Nanobody design against a Microviridae nonstructural protein, trial by trial

R33 is the residue to look at first. It is an arginine on a helix of the target, a nonstructural protein from unclassified Microviridae (the sequence may be one domain of it), and the starting nanobody touched it from two loops at once. In CDR1, the backbone of G31 hydrogen-bonded to R33 and the ring of Y32 lay against it. In CDR3, D99 formed a salt bridge with it, T100 a hydrogen bond, and I101 a hydrophobic contact. Around R33 the target offers more charge, in E29 and R32 on the same helix and R64 in a loop, and a greasy surface made by L5, F22, F23, F25, L37, F47 and Y62.

Both the structures and the outcomes below were computed, not measured, so every effect on binding is a prediction. Each trial altered the parent sequence, meaning the best design so far. Residues are numbered sequentially along each chain, not by an antibody scheme.

Target sequence: MAQLLMAYQMRDVRNDVTFDPFFCFSDGEAKRRIRTLLACPQGSNAFCSHPTEFELYRVGSYDRCKVGFDSCVPVSLGVLSDL

Starting nanobody: EVQLVESGGGLVQPGGSLRLSCAASGFDVIGYITAWFRQAPGKEREFVAESEIFSNPKYGASVVGRFTMSRDDSKNTVYLQMNSLRAEDTAVYYCAARDTILRGGSYDYWGQGTLVTVSS

Structure prediction before any mutation:
């Protein structure tokens, strides 16, 4: 089975800013990475300081065996505080 | 829990080769920037190499052309192939990782290190 990378973006809903995509093998791994960011004890980043102001989307996939990227209609995975 | 475990260090003669491995658990290496650092006795820790998906690896000036970094995502393992070894390559080599989401952050995860000794 081809290993498909899924692409994710966060969006700052208050400022209407979209961040650069990051890649994971699954929604579960994407959420785990976000939970790690939110657990930062010192408020060292905007995500952990304002987790209700950012939303996570899955936006496409990339088959490492093909040329090109398969975009999709963005699928909301929820506000970061709810992940 | 996140863990990085280095292996493959040892004693080698000048001009020889070694391959270091870094096995990761608790995260998938494909989504992280991974790197090798080294520290010789009495010296500051030195950047050796780093790798990120979709980019060519980057190397420290002292090792470029001699060391090659690679990864095996199916084994969740990162490698450092060290060729044409010199006495000044003697050091403890550390594997490190940082998440790509925050861009420009420091390395948060570190292994225990593996000793490489290059000696006649």

1. Trial 1 made two swaps, I30F in CDR1 and F54L in CDR2. After them, the binder was predicted to bind much more loosely, and the parent sequence stayed as it was. In the parent, I30 sat against the target's L5, F25 and R64, while F54 stacked its ring on F23 and Y62. The model could not place the double variant with confidence, so its new contacts are unknown. Leucine at 54 gives up an aromatic ring that faced two others, which may have contributed, but the trial can't say which swap did the harm.

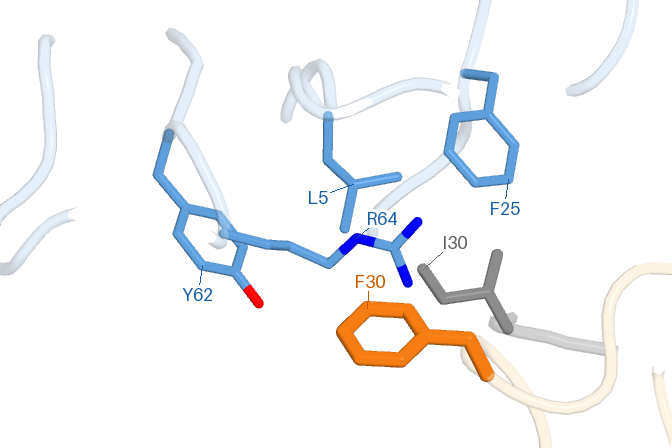
Close-up of the I30F swap, with the old side chain in gray, the new one in orange and the target's L5, F25, Y62 and R64 in blue. Dashes in these pictures mark polar contacts in a single prediction; a bond that most other predictions lack is treated as absent in the text.

2. Trial 2 made one swap, D108A, near the end of CDR3. The variant's predicted affinity was matched to that of the parent sequence, which was kept. D108 had no lasting contact with the target, and neither did the alanine. Removing a negative charge that touched nothing probably cost nothing for that reason.

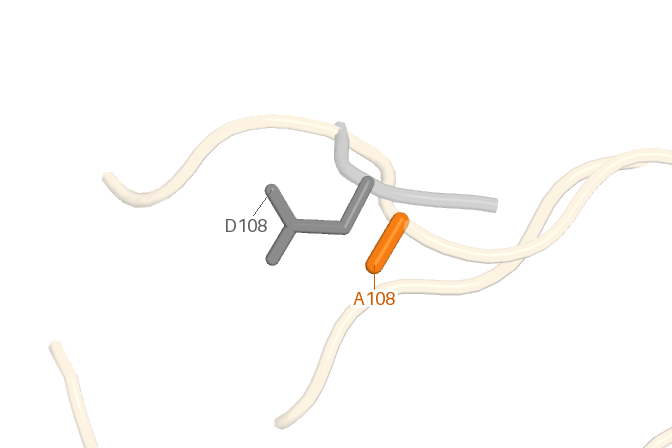
Close-up of the D108A swap, where no target residue is close enough to be drawn.

3. Trial 3 paired D28E in CDR1 with I53L in CDR2. Following these swaps, the modelled complex showed improved binding, and both were carried forward. D28 had touched F25 of the target, and its backbone had hydrogen-bonded to E29. E28 kept both contacts, and its side chain added a hydrogen bond to the backbone of F25 and lay against E29, despite the like charges there. I53 had only grazed L5, whereas L53 rested on L5 and F23. Glutamate's extra length may explain its wider reach, though the two swaps were not separated. One possible cost was that the binder's framework residue R71 now sat near the target's R64, positive beside positive.

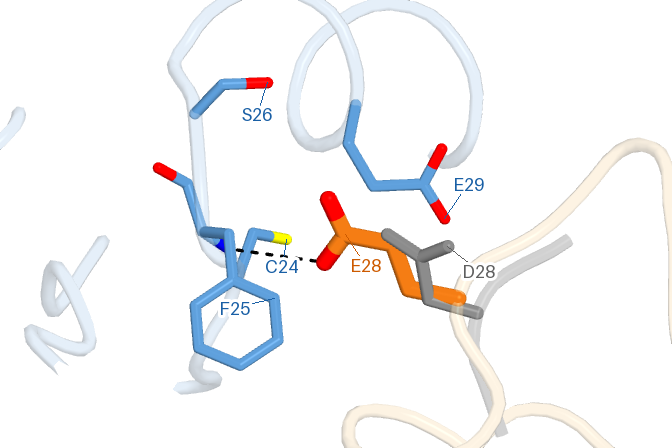
Close-up of the D28E swap, with the target's C24, F25, S26 and E29.

4. Trial 4 changed D99 in CDR3 to glutamine, D99Q. Within the binder, this change was predicted to decrease affinity for the target sharply, so it was dropped. D99 had formed a salt bridge with the target's R33. Glutamine is polar but uncharged and can't replace that ion pair, which probably accounts for much of the loss. No reliable placement came out of the model for the variant.

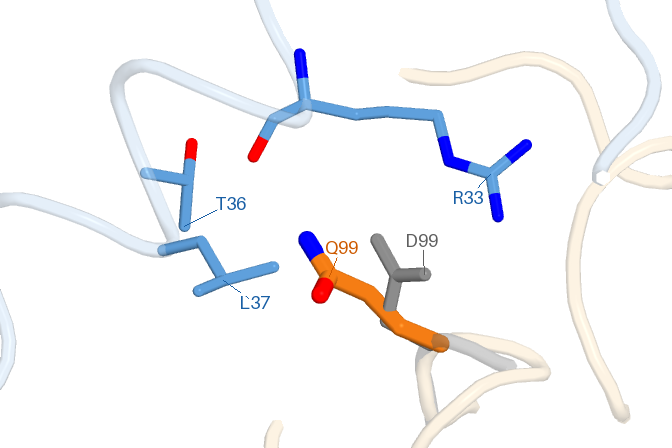
Close-up of the D99Q swap, laid onto the earlier design's pose, with the target's R33, T36 and L37.

5. Trial 5 made the swap R103Q, further along CDR3. After it, the binder was predicted to bind as before, and the parent sequence was retained. R103 had come only marginally close to D20 of the target, and Q103 made no lasting contact. The charges of R103 and D20 are opposite, but so slight an approach was probably worth little.

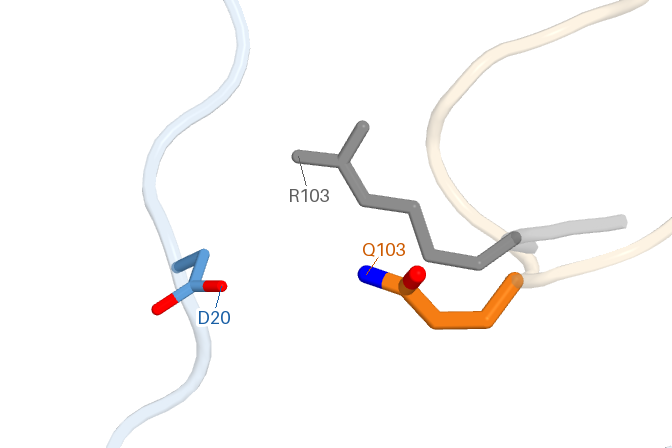
Close-up of the R103Q swap, with the target's D20.

6. Trial 6 returned to position 99 with D99P. The variant's predicted affinity was greatly decreased relative to the parent sequence, and the swap was not kept. The same salt bridge to the target's R33 was at stake. Proline, like glutamine, carries no negative charge, so both results fit a need for an acid here. The variant's own pose was too uncertain to read.

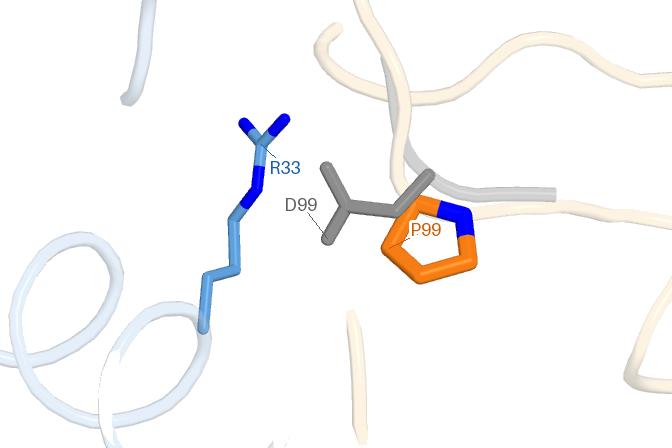
Close-up of the D99P swap, laid onto the earlier design's pose, with the target's R33.

7. Trial 7 put methionine at two positions, F54M in CDR2 and L102M in CDR3. Following the swaps, the modelled complex showed badly impaired binding, and neither was carried forward. F54 had stacked on the target's F23 and Y62, and L102 had filled a spot beside L37, N45 and F47. Methionine is hydrophobic but has no ring, so position 54 again lost its aromatic character, a plausible part of the problem. The share due to L102M is unknown, and the new contacts could not be modelled confidently.

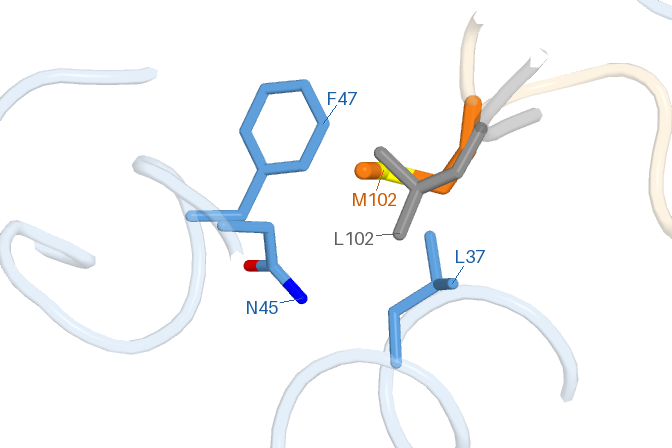
Close-up of the L102M swap, with the target's L37, N45 and F47.

8. Trial 8 combined F27Y in CDR1 with I101V in CDR3. Within the binder, this pair was predicted to decrease affinity for the target by a wide margin, and the parent sequence stood. F27 had made only glancing contact with the target's E29 and R32. I101 was more deeply engaged, against F22, R33 and L37. Valine is smaller than isoleucine and may have filled that greasy site less well. That remains a guess, because the swaps came together and the model settled on no dependable pose.

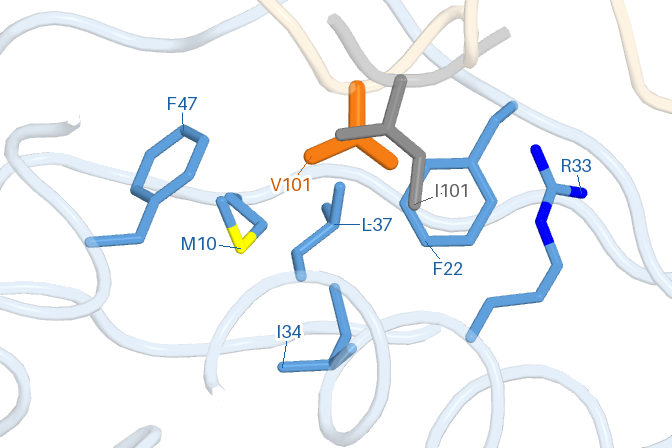
Close-up of the I101V swap, with the target's M10, F22, R33, I34, L37 and F47.

9. Trial 9 changed two neighbors in CDR3, I101W and L102S. After these swaps, the binder was predicted to bind far more loosely, and both were discarded. The parent's I101 covered F22, R33 and L37 of the target, and its L102 covered L37, N45 and F47. Serine is small and polar, a poor match for L37 and F47, while tryptophan is much bulkier than isoleucine. Either could have been damaging, and the uncertain pose doesn't help to choose.

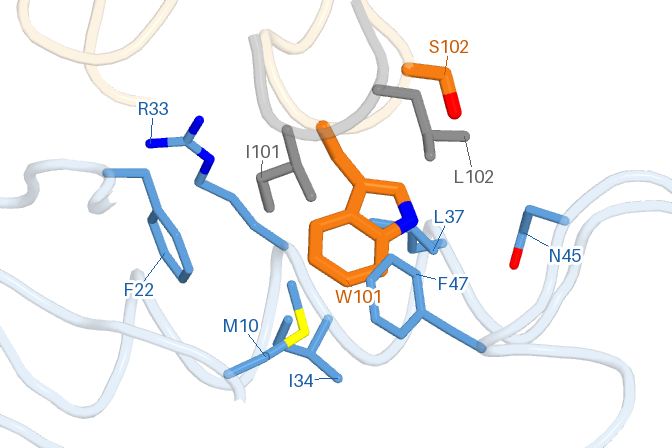
Close-up of the I101W and L102S swaps, laid onto the earlier design's pose, with the target's M10, F22, R33, I34, L37, N45 and F47.

10. Trial 10 made the single swap I30V in CDR1. The variant's predicted affinity increased relative to the parent sequence, and V30 was carried forward. I30 had touched L5, F25 and R64 of the target. V30 kept the two hydrophobic partners and let go of R64. At the same time, the binder's R71 was no longer close to R64, and easing that like-charge contact may be part of the gain.

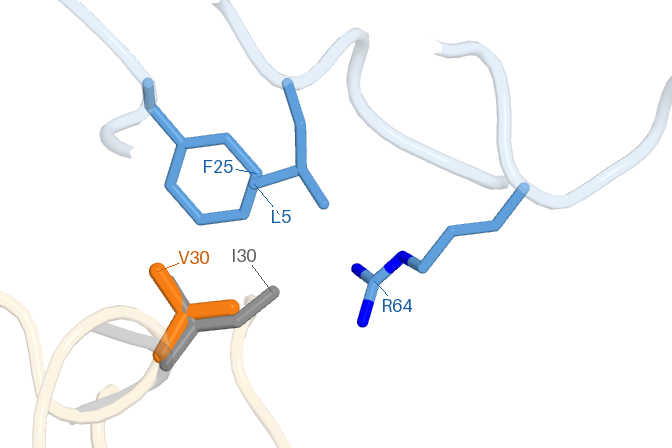
Close-up of the I30V swap, with the target's L5, F25 and R64.

11. Trial 11 made two swaps in CDR3, T100R and L102P. Following them, the modelled complex showed severely impaired binding, and the parent sequence was kept. T100 had hydrogen-bonded to the target's R33, and L102 had sat against L37, N45 and F47. An arginine at 100 would bring positive charge toward R33, which is also positive, and repulsion is a reasonable suspicion. L102P may have hurt as well, and no trustworthy pose was available to settle it.

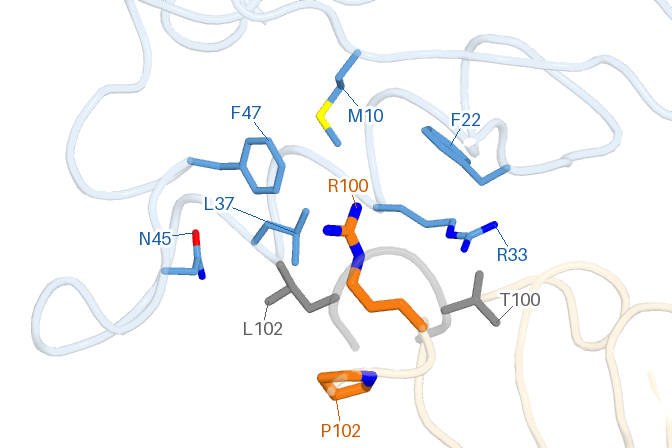
Close-up of the T100R and L102P swaps, laid onto the earlier design's pose, with the target's M10, F22, R33, L37, N45 and F47.

12. Trial 12 swapped R98 for isoleucine, R98I, at the start of CDR3. Within the binder, this change was predicted to increase affinity for the target, and I98 was carried forward. Neither R98 nor I98 held a lasting contact with the target. Nearby, I101 gained a contact with the target's M10 while L102 lost its contact with F47. One contact gained and one lost doesn't explain the improvement, and the cause stays open.

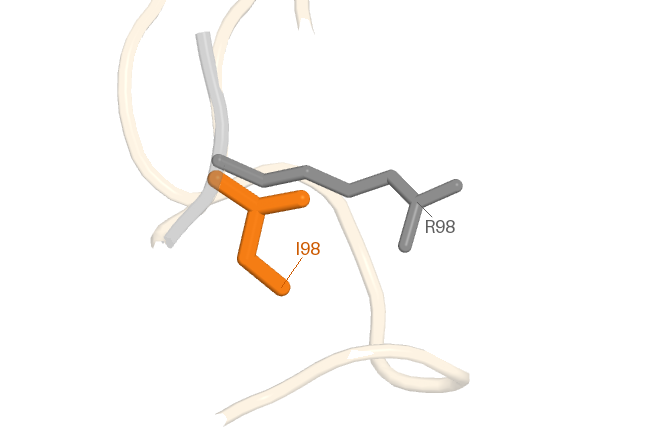
Close-up of the R98I swap, where no target residue is close enough to be drawn.

13. Trial 13 paired Y32W in CDR1 with T100A in CDR3. After these swaps, the binder was predicted to bind much more loosely, and neither was kept. Y32 had hydrogen-bonded to the target's R32 and lain against R33, and T100 had hydrogen-bonded to R33. In the variant, W32 and A100 did no more than skim R33. E28 also lost its hydrogen bonds to F25 and E29, and the binder's R71 again drew near R64. Neither new side chain has a hydroxyl, which fits the lost hydrogen bonds at both positions.

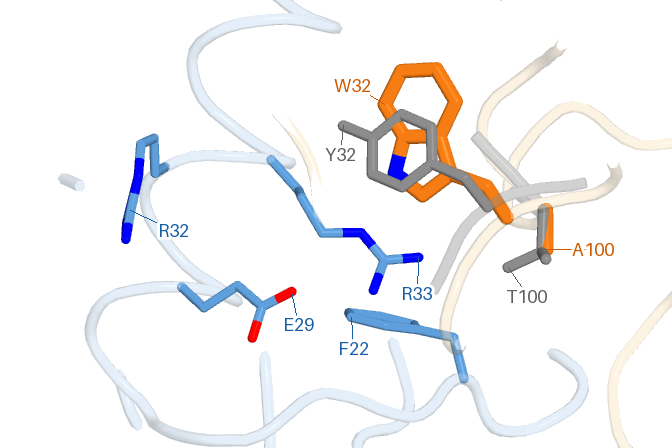
Close-up of the Y32W and T100A swaps, with the target's F22, E29, R32 and R33.

14. Trial 14 changed two CDR1 residues, V30S and Y32G. The variant's predicted affinity was strongly decreased relative to the parent sequence, which was left unchanged. V30 had rested on the target's L5 and F25, and Y32 had engaged R32 and R33. Serine is a polar residue facing a hydrophobic patch, and glycine has no side chain to replace the tyrosine's, so each swap could have hurt. The model gave no firm pose that might divide the blame.

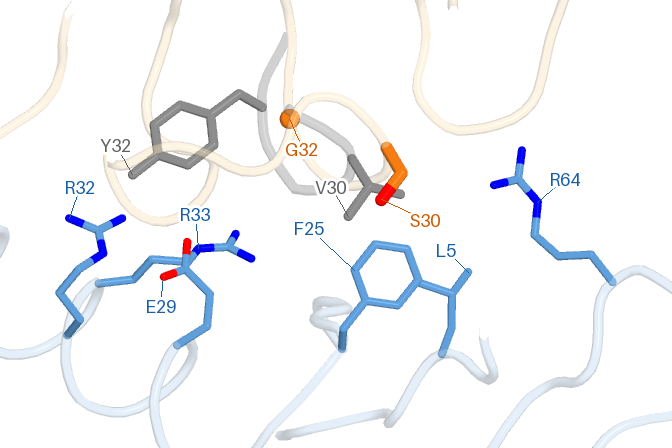
Close-up of the V30S and Y32G swaps, laid onto the earlier design's pose, with the target's L5, F25, E29, R32, R33 and R64.

15. Trial 15 made the swaps E28D and V30I, which put the original residues back at both CDR1 positions. Following them, the modelled complex showed impaired binding, a plain loss but not a collapse, and the parent sequence was kept. D28 still touched F25 of the target but lost E28's hydrogen bonds to F25 and E29. I30 regained R64 alongside L5 and F25, and L53 let go of L5. The shorter acid's reduced reach may have mattered, though V30I was changed at the same time.

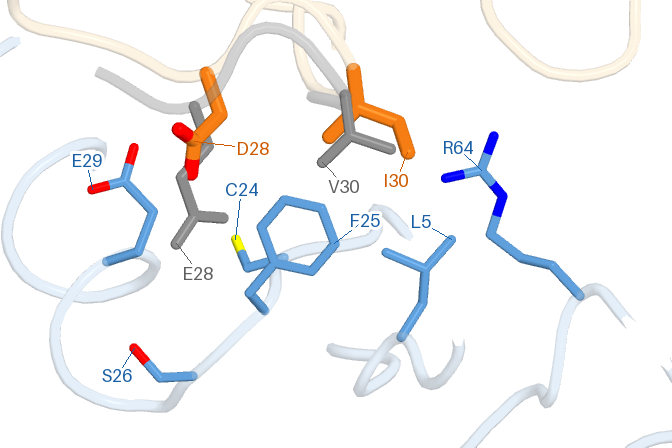
Close-up of the E28D and V30I swaps, with the target's L5, C24, F25, S26, E29 and R64.

16. Trial 16 made the swap Y32R in CDR1. Within the binder, this change was predicted to decrease affinity for the target drastically, and it was rejected. Y32 had hydrogen-bonded to the target's R32 and lain against R33. Arginine there would face two residues of its own charge, so repulsion is the likely reason. No confident placement of the variant was obtained.

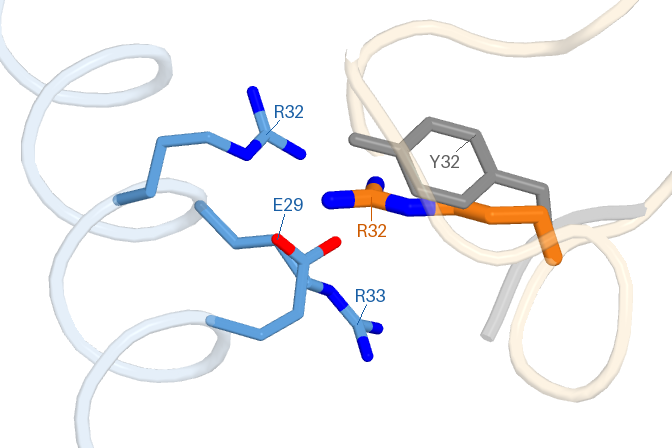
Close-up of the Y32R swap, laid onto the earlier design's pose, with the target's E29, R32 and R33.

17. Trial 17 combined G105F and D108A, both in CDR3. After these swaps, the binder was predicted to bind more tightly, and both were carried forward. G105 and D108 had held no lasting contact with the target. In the variant, F105 and A108 both lay against Q42, a loop residue of the target, and S106, itself unchanged, hydrogen-bonded to Q42 through its backbone and its side chain. D108A alone had been neutral in the earlier background of trial 2, which points toward F105, whose large side chain offers far more surface than glycine. G105F was never tried by itself, however.

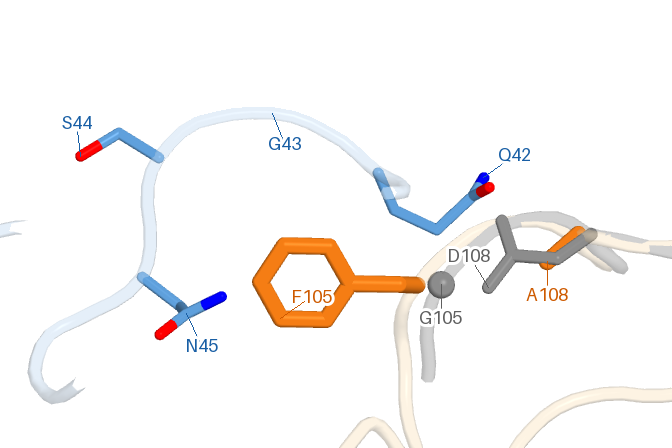
Close-up of the G105F and D108A swaps, with the target's Q42, G43, S44 and N45.

18. Trial 18 tested Y32R again, now in the updated parent sequence. The variant's predicted affinity was again greatly decreased relative to the parent, and Y32 was kept. The tyrosine's contacts with the target's R32 and R33 were the ones at risk, as before. The added contacts at Q42 did not rescue the swap, consistent with a positive charge being unwelcome beside two arginines. The pose was once more unreliable.

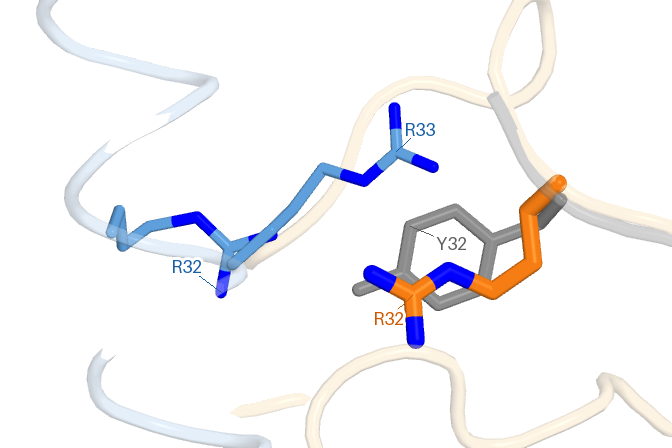
Close-up of the Y32R swap, laid onto the earlier design's pose, with the target's R32 and R33.

19. Trial 19 paired E28D in CDR1 with S106P in CDR3. Following the swaps, the modelled complex showed severely impaired binding, and neither was carried forward. D28 kept its contact with the target's F25 but lost E28's hydrogen bonds to F25 and E29. P106 made no lasting contact, and F105 and A108 came away from Q42 too. Proline lacks serine's hydroxyl, which fits the loss of the side-chain hydrogen bond, but the trial can't apportion the damage between the two positions.

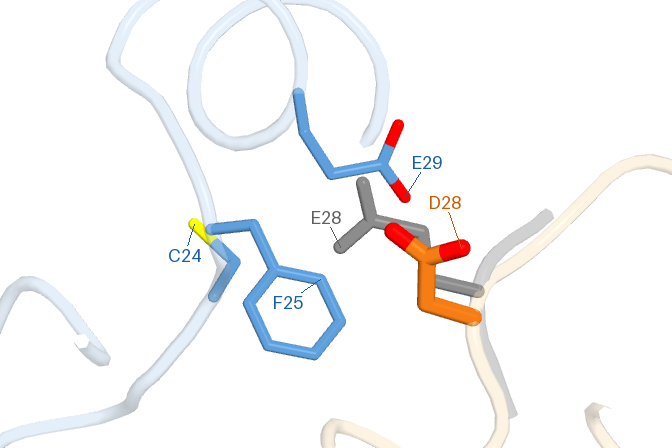
Close-up of the E28D swap, with the target's C24, F25 and E29.

The best design overall was the product of trial 17. It carries D28E, I30V, I53L, R98I, G105F and D108A, and it was predicted to bind far better than the starting nanobody. Confidence in its modelled interface is only moderate.

Final nanobody: EVQLVESGGGLVQPGGSLRLSCAASGFEVVGYITAWFRQAPGKEREFVAESELFSNPKYGASVVGRFTMSRDDSKNTVYLQMNSLRAEDTAVYYCAAIDTILRGFSYAYWGQGTLVTVSS

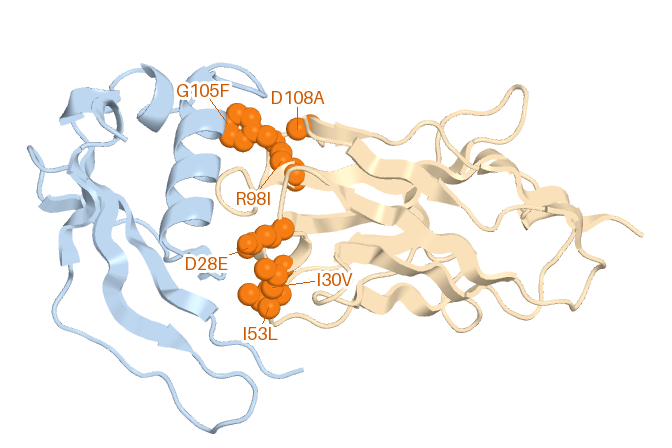
The whole final complex, with the target in pale blue, the binder in pale orange and the side chains that differ from the start as orange spheres.

What this target wants, as far as the predictions go, is first of all a good answer to its arginines. They favor an acid at binder position 99, facing R33, since both uncharged replacements failed badly on their own. They favor tyrosine at 32, beside R32 and R33. Arginine failed there twice as a single swap, while tryptophan and glycine failed only in company with other changes. Threonine at 100 also looks worth keeping for its hydrogen bond to R33, with less certainty, because both replacements were tested alongside a second swap.

The greasy surface calls for hydrophobic side chains of the right size. At position 30, against L5 and F25, valine was predicted to be better than isoleucine. Phenylalanine and serine fared badly there, though each came with another swap. The predictions lean toward an aromatic ring at 54, against F23 and Y62, and toward isoleucine at 101 and leucine at 102, near F22, L37 and neighboring residues. Every replacement at these three positions lost heavily, but always as one of a pair. Leucine at 53 was part of an improvement and was never tested alone.

At the edges, glutamate at 28 looks preferable to aspartate because it reaches both F25 and E29, although every comparison involved a second change. Around Q42, phenylalanine at 105 with serine at 106 and alanine at 108 is the favored arrangement, with proline at 106 a doubtful choice. Isoleucine at 98 was predicted to help for reasons the contacts don't show.

The predictions advise against placing positive charge near R32 and R33, removing the acid that pairs with R33, or putting small polar side chains against the hydrophobic patch. Positions with little or no contact, such as 103, appear freer to change.